# Mutating a minibinder against a Flavobacteriales thioesterase

The target is a thioesterase from Flavobacteriales.

Target sequence: MYPYLRLVRVLIKKKFQPKLDFYSRDSDTIPLMVLPQDIDPFFELNNGRYVTLLDLGRYGYGTRVDINGFLKKNKWSLTITGTYNEYRHRLRLFQRFELKTNIIGYDTNWFYFFQKIERNGKTHMASVVKYAFTSKNGIVKPEEVVKAMGEPYDPNQLPKWVTEIGQHQVFKK

Starting binder: DDLEDLLDFIQEMFGGNSELVEIIAALVKKILREAGPKDVVEYLDKMDDEEFAEFFKEVKEKYKKKQ

Computed backbone of the complex, before any changes:
């Protein structure tokens, strides 16, 4: 079941927090707790459920940067095109954790989020989320998006390890 | 207005369920009434996810009694 109640709480809270600039790469933090609907038969947070909960972080981040107004103005949407996930430590029922979300940057084709799930200073899971802005005509290149933000286009600021993740595609012909 | 912007976004996201949208609007108004706009974040941060779910249920039940 999608965590719509936790989404509602995130949306309300993030609307009343100070705004972030989209390009600042500042991190947003959401406190969460492992609930009974999140666990597998071993009473641990399910690997696929981590991915569902990351969605809350991106909605929260989007609210803090006021992305919905920008998207509506340009008639654009956001589309996830891939994720790279690493899992290091388990979370159990009722454990509290922090979900942290920030933008890494963009290359010529894609934008990237970095997301972490942390508890007591330990990283339990991390994800690089590749995404694009899309219109009725398909993918909108990052250069066009950045210009619409009124920002200088500089696609060469990604760490090499992120660029390497972004170059690998299952669907490459 | 921050409230109007939030409720417009809620309508856009959940507008297929008008009852849910009205309950969420009631929830937001209750939070604003009890905390004030400056303290919404602190108000919500005093609840964990289970406590928030119970808080939502209380607002939902009160809304349904008035229908």
């Amino acid at each position: 079941m999608y965590p719509y109640l936790r989404l509602v709480r995130v949306l309300i809270k993030k609307k009343f927090q100070p705004k972030l600039d989209f390009y600042s790469r500042d991190s947003d933090t959401i406190p969460l707790m492992v609930l009974p609907q999140d666990i597998d038969p071993f009473f641990e947070l399910n690997n696929g459920r981590y991915v569902t909960l990351l969605d809350l972080g991106r909605y929260g981040y989007g609210t803090r940067v006021d992305i919905n107004g920008f998207l509506k103005k340009n008639k654009w949407s956001l589309t996830i095109t891939g994720t790279y996930n690493e899992y290091r430590h388990r979370l159990r029922l009722f454990q509290r954790f922090e979900l942290k979300t920030n933008i890494i940057g963009y290359d010529t084709n894609w934008f990237y989020f970095f997301q972490k799930i942390e508890r007591n200073g330990k990283t339990h899971m991390a994800s690089v989320v590749k995404y694009a802005f899309t219109s009725k005509n398909g993918i909108v290149k990052p250069e066009e998006v950045v210009k619409a933000m009124g920002e200088p286009y500089d696609p060469n600021q990604l760490p090499k390890w992120v660029t390497e993740i972004g170059q690998h595609q299952v669907f490459k012909k | 207005d921050d409230l109007e912007d939030l409720l417009d976004f809620i309508q856009e996201m959940f507008g297929g369920n008008s009852e849910l949208v009205e309950i969420i609007a009631a929830l937001v108004k209750k939070i604003l009434r009890e905390a004030g706009p400056k303290d919404v974040v602190e108000y919500l941060d005093k609840m964990d996810d289970e406590e928030f779910a119970e808080f939502f249920k209380e607002v939902k039940e009160k809304y349904k009694k008035k229908q």

All structures and outcomes here are computed, and none has been confirmed by experiment.

## 1. L44D+D48V+E50M

Binder Leu44 rests against target Ile12 and Lys13, Asp48 pairs with target Arg96, and Glu50 meets target Met33 and Phe94. Does L44D+D48V+E50M increase binding, decrease it or leave it unchanged?

Predicted binding decreases sharply, and the binder cannot be placed reliably. A charge beside Ile12 and a lost salt bridge are both plausible causes.

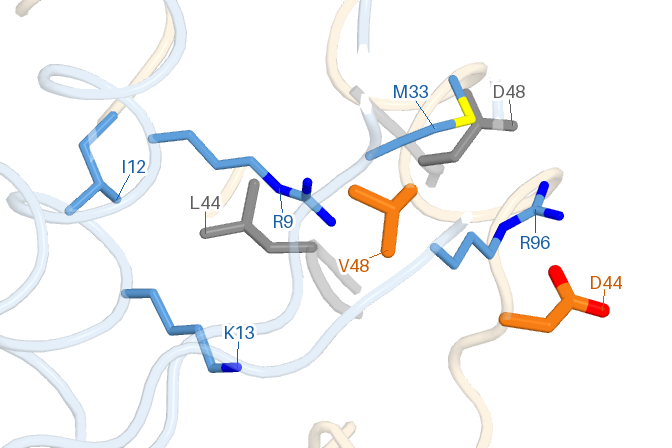
D48V and L44D are overlaid on the earlier pose near target Arg9, Ile12, Lys13 and Arg96, with old side chains gray, new ones orange and target residues blue. Here and below, any dashes link polar atoms that lie close in one sampled model; the description keeps to bonds found in a majority of the models.

## 2. F52M

Binder Phe52 lies against target Arg9. Before we order F52M, does it hurt binding?

Yes, predicted binding suffers badly, with no dependable pose. A flat ring may support arginine better than flexible methionine can.

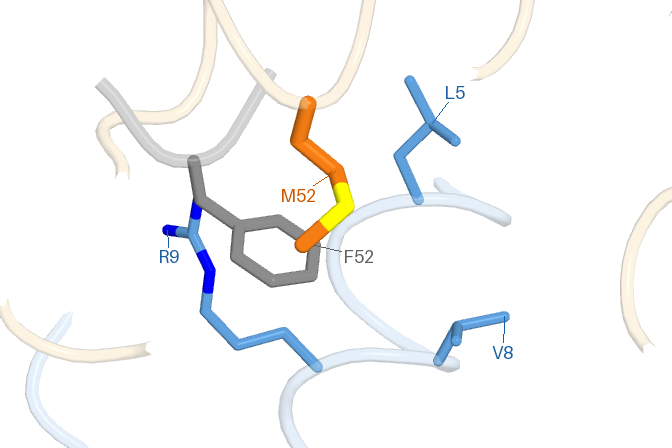
F52M is shown with target Leu5, Val8 and Arg9.

## 3. D48S

Binder Asp48, in a loop, touches target Met33 and forms a salt bridge with Arg96. How does D48S look on its own?

Very poor: modelled binding deteriorates and the pose becomes uncertain. Serine cannot supply the charge, which may matter in this starting arrangement.

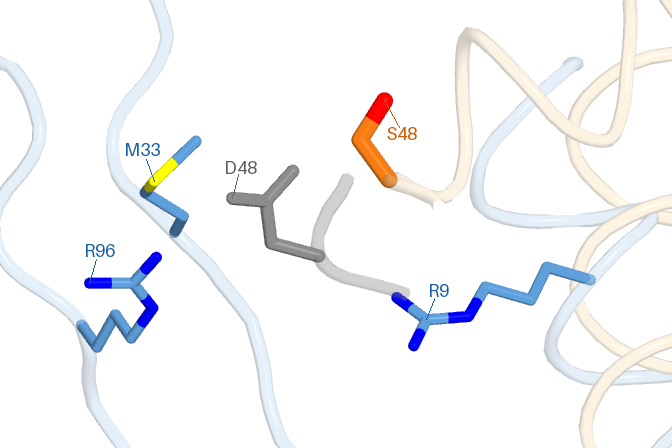
D48S is overlaid on the earlier pose near target Arg9, Met33 and Arg96.

## 4. L6E+D45Y+D49T

Binder Leu6 contacts target Leu11, Ile12 and Lys15, while Asp45 and Asp49 pair with target Lys13 and Arg9. Would L6E+D45Y+D49T hurt how the binder sticks?

Yes, it is predicted to hurt greatly, leaving no trustworthy pose. Hydrophobic packing and salt bridges are given up together, so we cannot divide the blame.

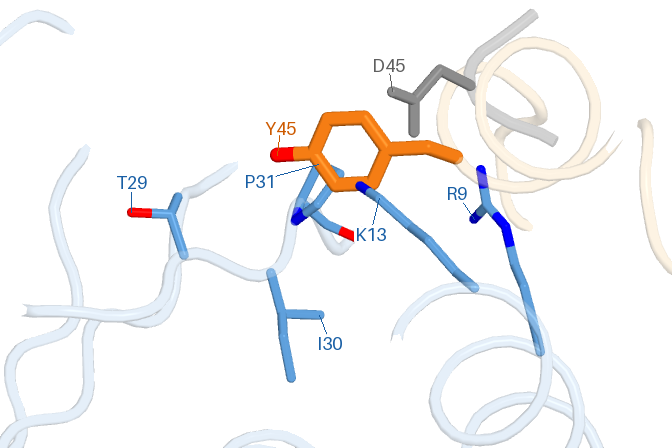
D45Y is overlaid on the earlier pose near target Arg9, Lys13 and Ile30.

## 5. M13I

Binder Met13, in helix 1, touches target Leu7, Leu11 and Tyr59. Suppose we introduce M13I: what happens to binding?

It is predicted to improve, and this design becomes the current lead. Ile13 keeps Leu11 and Tyr59 but leaves Leu7, while binder Asp8 gains a hydrogen bond to target Asn68 and a salt bridge with Lys72. The stiffer, branched side chain may seat the helix better.

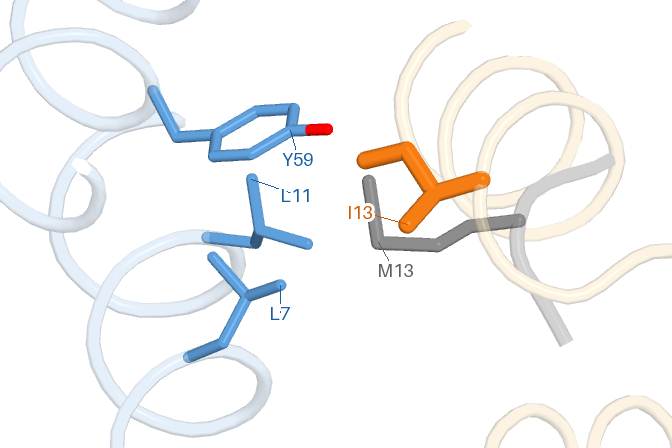
M13I is shown with target Leu7, Leu11 and Tyr59.

## 6. D5E+D48S+D49E

In the current lead, binder Asp5 pairs with target Lys15. Asp48 now makes a backbone hydrogen bond to target Arg9, and Asp49 pairs with that arginine and touches Leu35. Does D5E+D48S+D49E strengthen or weaken the complex?

It strengthens the predicted complex, and all three mutations join M13I in the current lead. Both glutamates keep their salt bridges and add packing, Glu5 against Lys15 and Glu49 against target Arg6 and Arg9. Ser48 preserves the backbone bond, though binder Asp8 loses its recent gains.

Longer acids may reach their partners more comfortably, but no mutation can take sole credit. D48S may be tolerable here because Asp48 was no longer pairing with target Arg96.

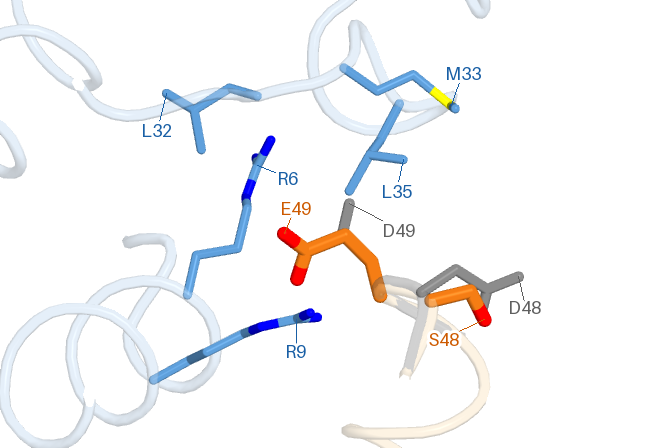
D49E and D48S are shown with target Arg6, Arg9 and Leu35.

## 7. E5V+E12I+F14L

Binder Glu5 pairs with target Lys15, Glu12 grazes target Asn68 and Lys72, and Phe14 covers target Leu7 and Val8. Does E5V+E12I+F14L raise binding, lower it or leave it alone?

Predicted binding falls steeply. Val5 cannot form the salt bridge, and neither Ile12 nor Leu14 of the binder holds a steady contact. The lost charge pair and aromatic cover probably both contribute.

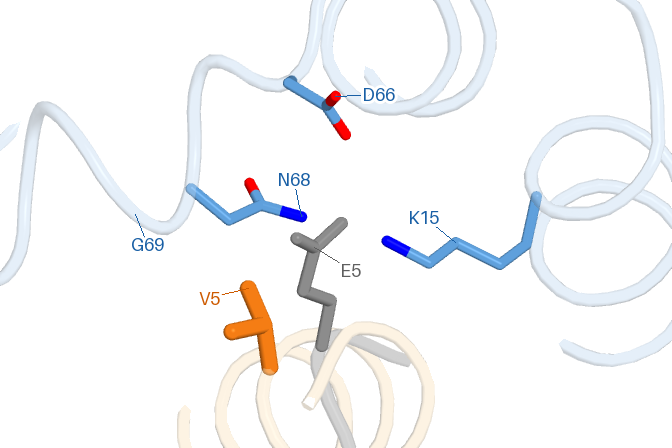
E5V is shown with target Lys15, Asp66, Asn68 and Gly69.

## 8. L6S+F9N+I31F

Binder Leu6 and Phe9 share target Leu11, with Phe9 also reaching Tyr59, Thr63 and Asn68. Binder Ile31 touches target Ile12. Would ordering L6S+F9N+I31F cost us binding?

Yes, a great deal, according to the prediction. Asn9 hydrogen-bonds to Thr63 and the Leu11 backbone, Ser6 shifts to target Phe16, and Phe31 keeps Ile12. The new polar bonds apparently cannot repay the lost hydrophobic burial.

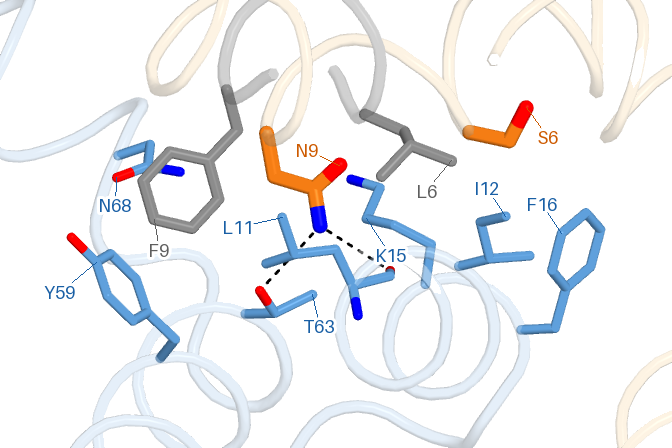
F9N and L6S are shown with target Leu11, Ile12, Phe16, Tyr59 and Thr63.

## 9. F56I

Binder Phe56, in helix 4, spans target Tyr4 and Leu5. How does F56I look for binding?

Poor, with a large predicted loss. Ile56 retains only Leu5, suggesting that reaching Tyr4 takes more than a small hydrophobic side chain.

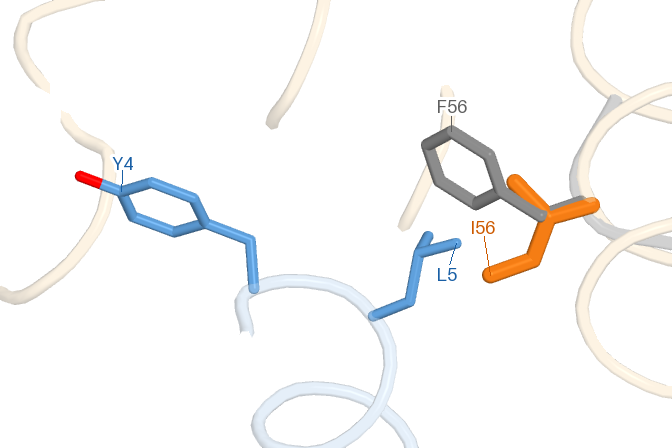
F56I is shown with target Tyr4 and Leu5.

## 10. E12L+I24Y+V40I

Binder Glu12 sits at the fringe, Ile24 meets target Val8, and Val40 meets target Phe16. Would E12L+I24Y+V40I loosen the binder's hold?

Yes, it is predicted to loosen it considerably. Leu12 finds no lasting partner, Ile40 keeps Phe16, and Tyr24 adds target Tyr4 and Leu5. Binder Ile13, however, loses target Leu11 and Tyr59, so the added bulk may displace helix 1.

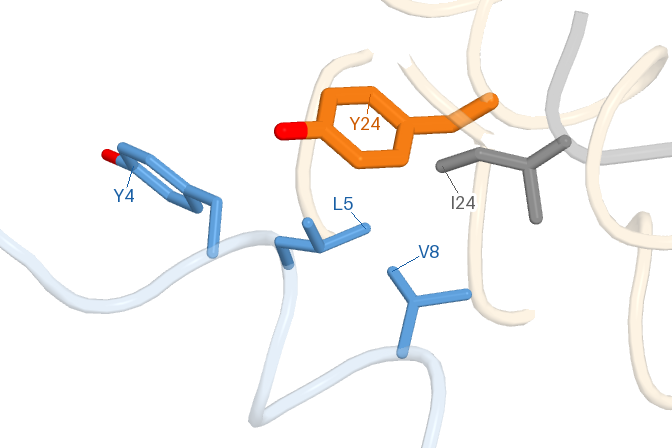
I24Y is shown with target Tyr4, Leu5 and Val8.

## 11. F52P

Binder Phe52 still lies against target Arg9. Suppose we introduce F52P: what follows?

Binding is expected to weaken drastically, and no reliable pose emerges. Like methionine, proline removes the aromatic face, and it may also distort helix 4.

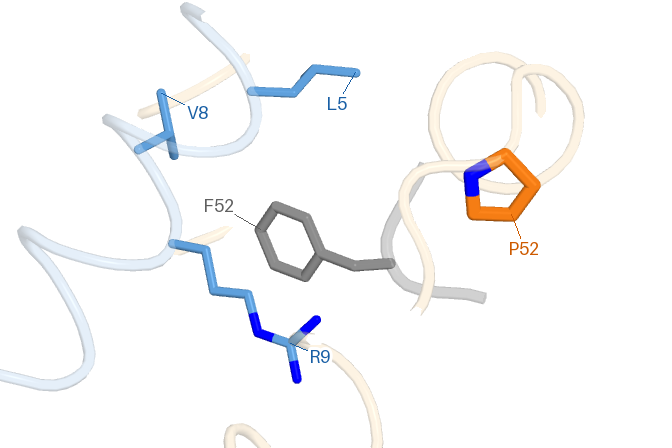
F52P is overlaid on the earlier pose near target Leu5, Val8 and Arg9.

## 12. L6S

Binder Leu6 nestles among target Leu11, Ile12 and Lys15. Does L6S alone strengthen or weaken the complex?

It greatly weakens the modelled complex. Ser6 only brushes target Lys15 and Phe16, and binder Glu5 loses its salt bridge. Leucine seems to anchor its neighbours too, and its loss could be enough to explain design 8.

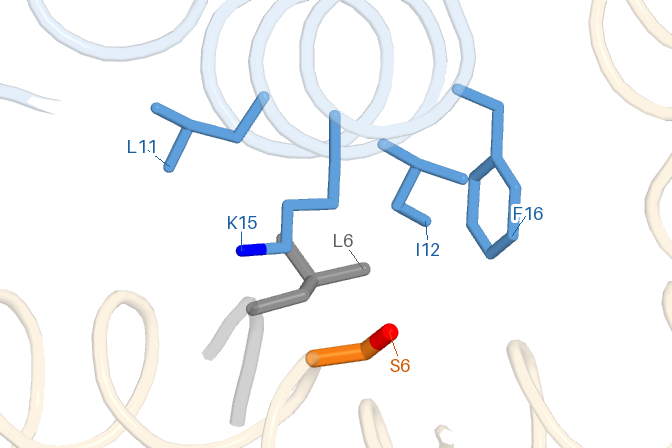
L6S is shown with target Leu11, Ile12, Lys15 and Phe16.

## 13. L27M

Binder Leu27, in helix 2, skims target Val8 and Ile12. With L27M, is binding increased, decreased or unchanged?

It is essentially unchanged in the prediction, so the current lead stays. Met27 makes the same faint contacts, as we might expect of a similar side chain at the edge.

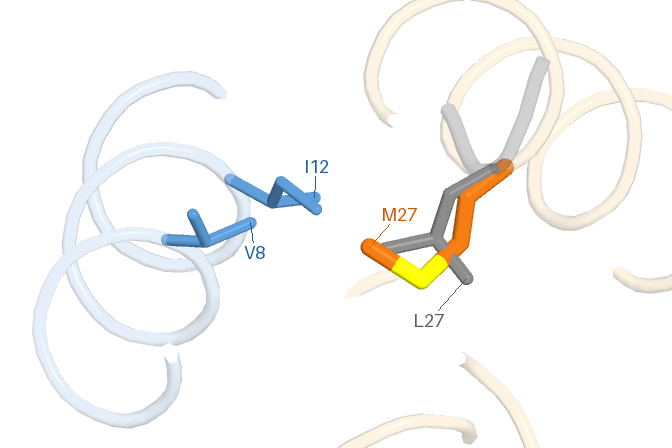
L27M is shown with target Val8 and Ile12.

## 14. D45P

Binder Asp45, in helix 3, forms a salt bridge with target Lys13. Before D45P goes on the order sheet, does it hurt?

Yes, predicted binding suffers severely, and the binder's placement is unresolved. Proline removes the charge and may bend the helix, and either could be responsible.

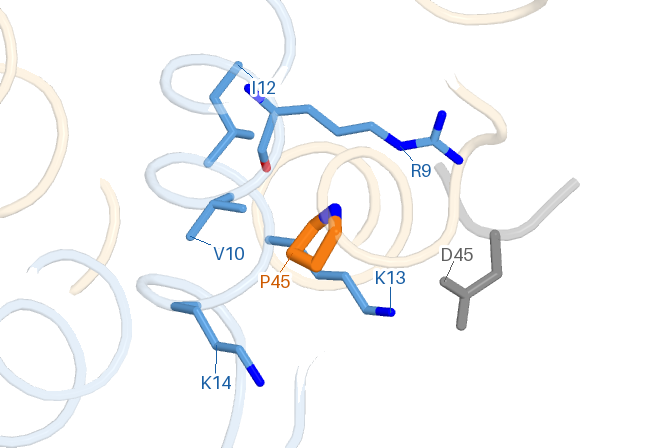
D45P is overlaid on the earlier pose near target Arg9, Ile12 and Lys13.

## 15. D8Q

Binder Asp8 makes only glancing contact with target Asn68 and Lys72. How does D8Q look?

Unfavorable: predicted binding declines. Gln8 just grazes Lys72. Such faint contacts explain little, though the acid may attract the lysine from a distance.

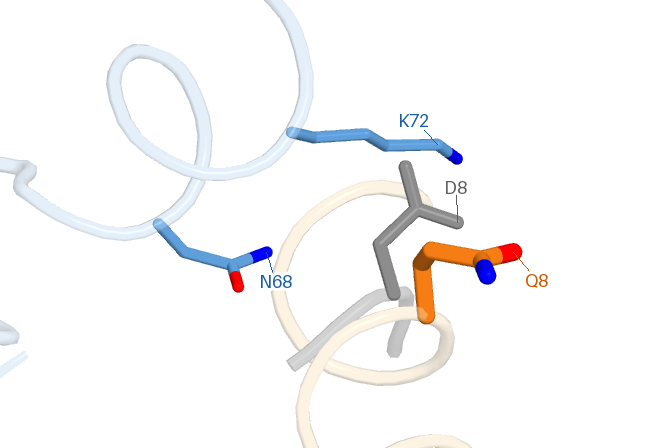
D8Q is shown with target Asn68 and Lys72.

## 16. F56Y

Binder Phe56 contacts target Tyr4 and Leu5. Would F56Y hurt how the binder sticks?

Yes, it is predicted to hurt, though less than F56I. Tyr56 also keeps only Leu5. A ring is evidently not enough, and the hydroxyl may prevent a close fit against Tyr4.

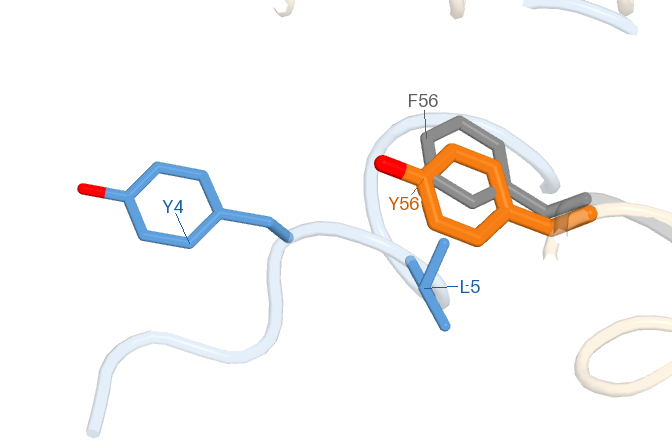
F56Y is shown with target Tyr4 and Leu5.

## 17. L6A

Return to binder Leu6, against target Leu11, Ile12 and Lys15. What would happen to binding with L6A?

It would probably weaken a great deal. Ala6 touches only target Phe16, and binder Phe9 loses target Tyr59. Since nonpolar, helix-friendly alanine falls short as serine does, leucine's size is the likely requirement.

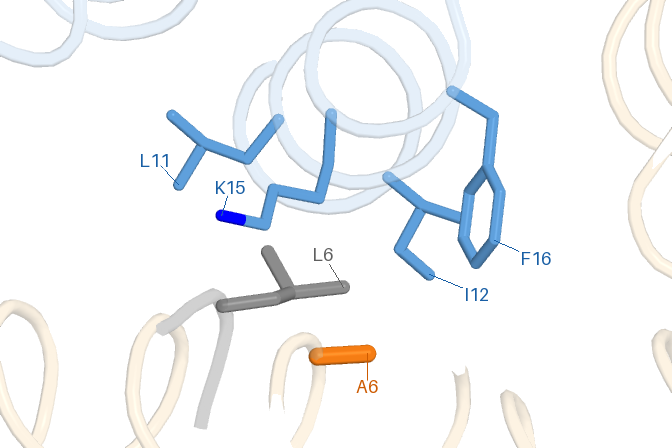
L6A is shown with target Leu11, Ile12, Lys15 and Phe16.

## 18. E12F+L32Q+M47Q

Binder Glu12 lies near target Asn68 and Lys72, Leu32 rests on target Phe16, and the Met47 backbone bonds to target Arg9. Does E12F+L32Q+M47Q strengthen or weaken the complex?

It weakens the predicted complex substantially. Binder Phe12 hardly reaches Asn68, and Gln32 hardly reaches Phe16. Gln47 keeps its backbone bond, but binder Ser48 loses its own. Reduced cover on Phe16 is one possible cause among several.

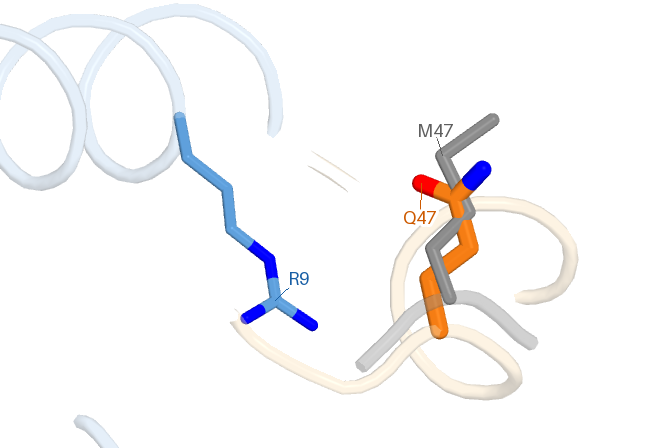
M47Q is shown with target Arg9.

## The best design

Design 6 is the best, carrying D5E+M13I+D48S+D49E. It has a confidently modelled interface and is predicted to bind far better than the starting binder.

Final sequence: DDLEELLDFIQEIFGGNSELVEIIAALVKKILREAGPKDVVEYLDKMSEEEFAEFFKEVKEKYKKKQ

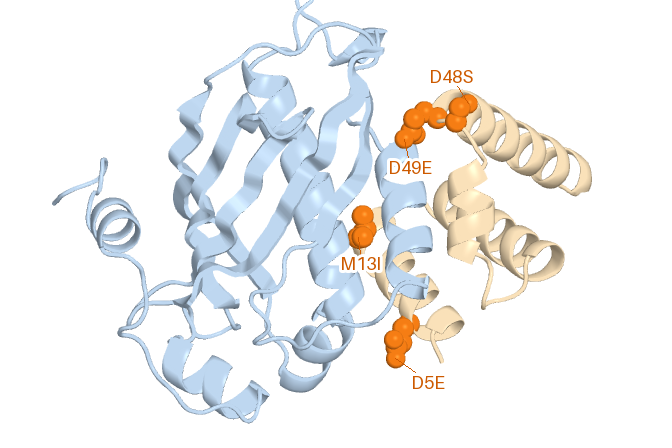
The final complex shows the target in pale blue and the binder in pale orange, with side chains changed from the start as orange spheres.

## What this target wants

The predictions favor hydrophobic cover along the target helix from Tyr4 to Phe16. On the binder, that means a full-sized leucine at 6, isoleucine over methionine at 13, and phenylalanine at 52 and 56. Binder Phe9, Phe14, Ile24 and Leu44, with Leu32 on target Phe16, fill out this surface, although they were changed only in combinations.

Around it, the models favor acids facing the target's basic residues: Glu5 for Lys15, Asp45 for Lys13, Glu49 for Arg9 and perhaps Asp8 for Lys72. Target Arg9 also takes backbone hydrogen bonds from binder positions 47 and 48, where serine at 48 is accepted only in the later context.

The predictions argue against shrinking the hydrophobic anchors or making them polar, placing proline in the contact helices, and adding bulk that shifts helix 1. Hydrophobic residues at binder position 12 find little to hold, while peripheral position 27 takes leucine or methionine about equally well.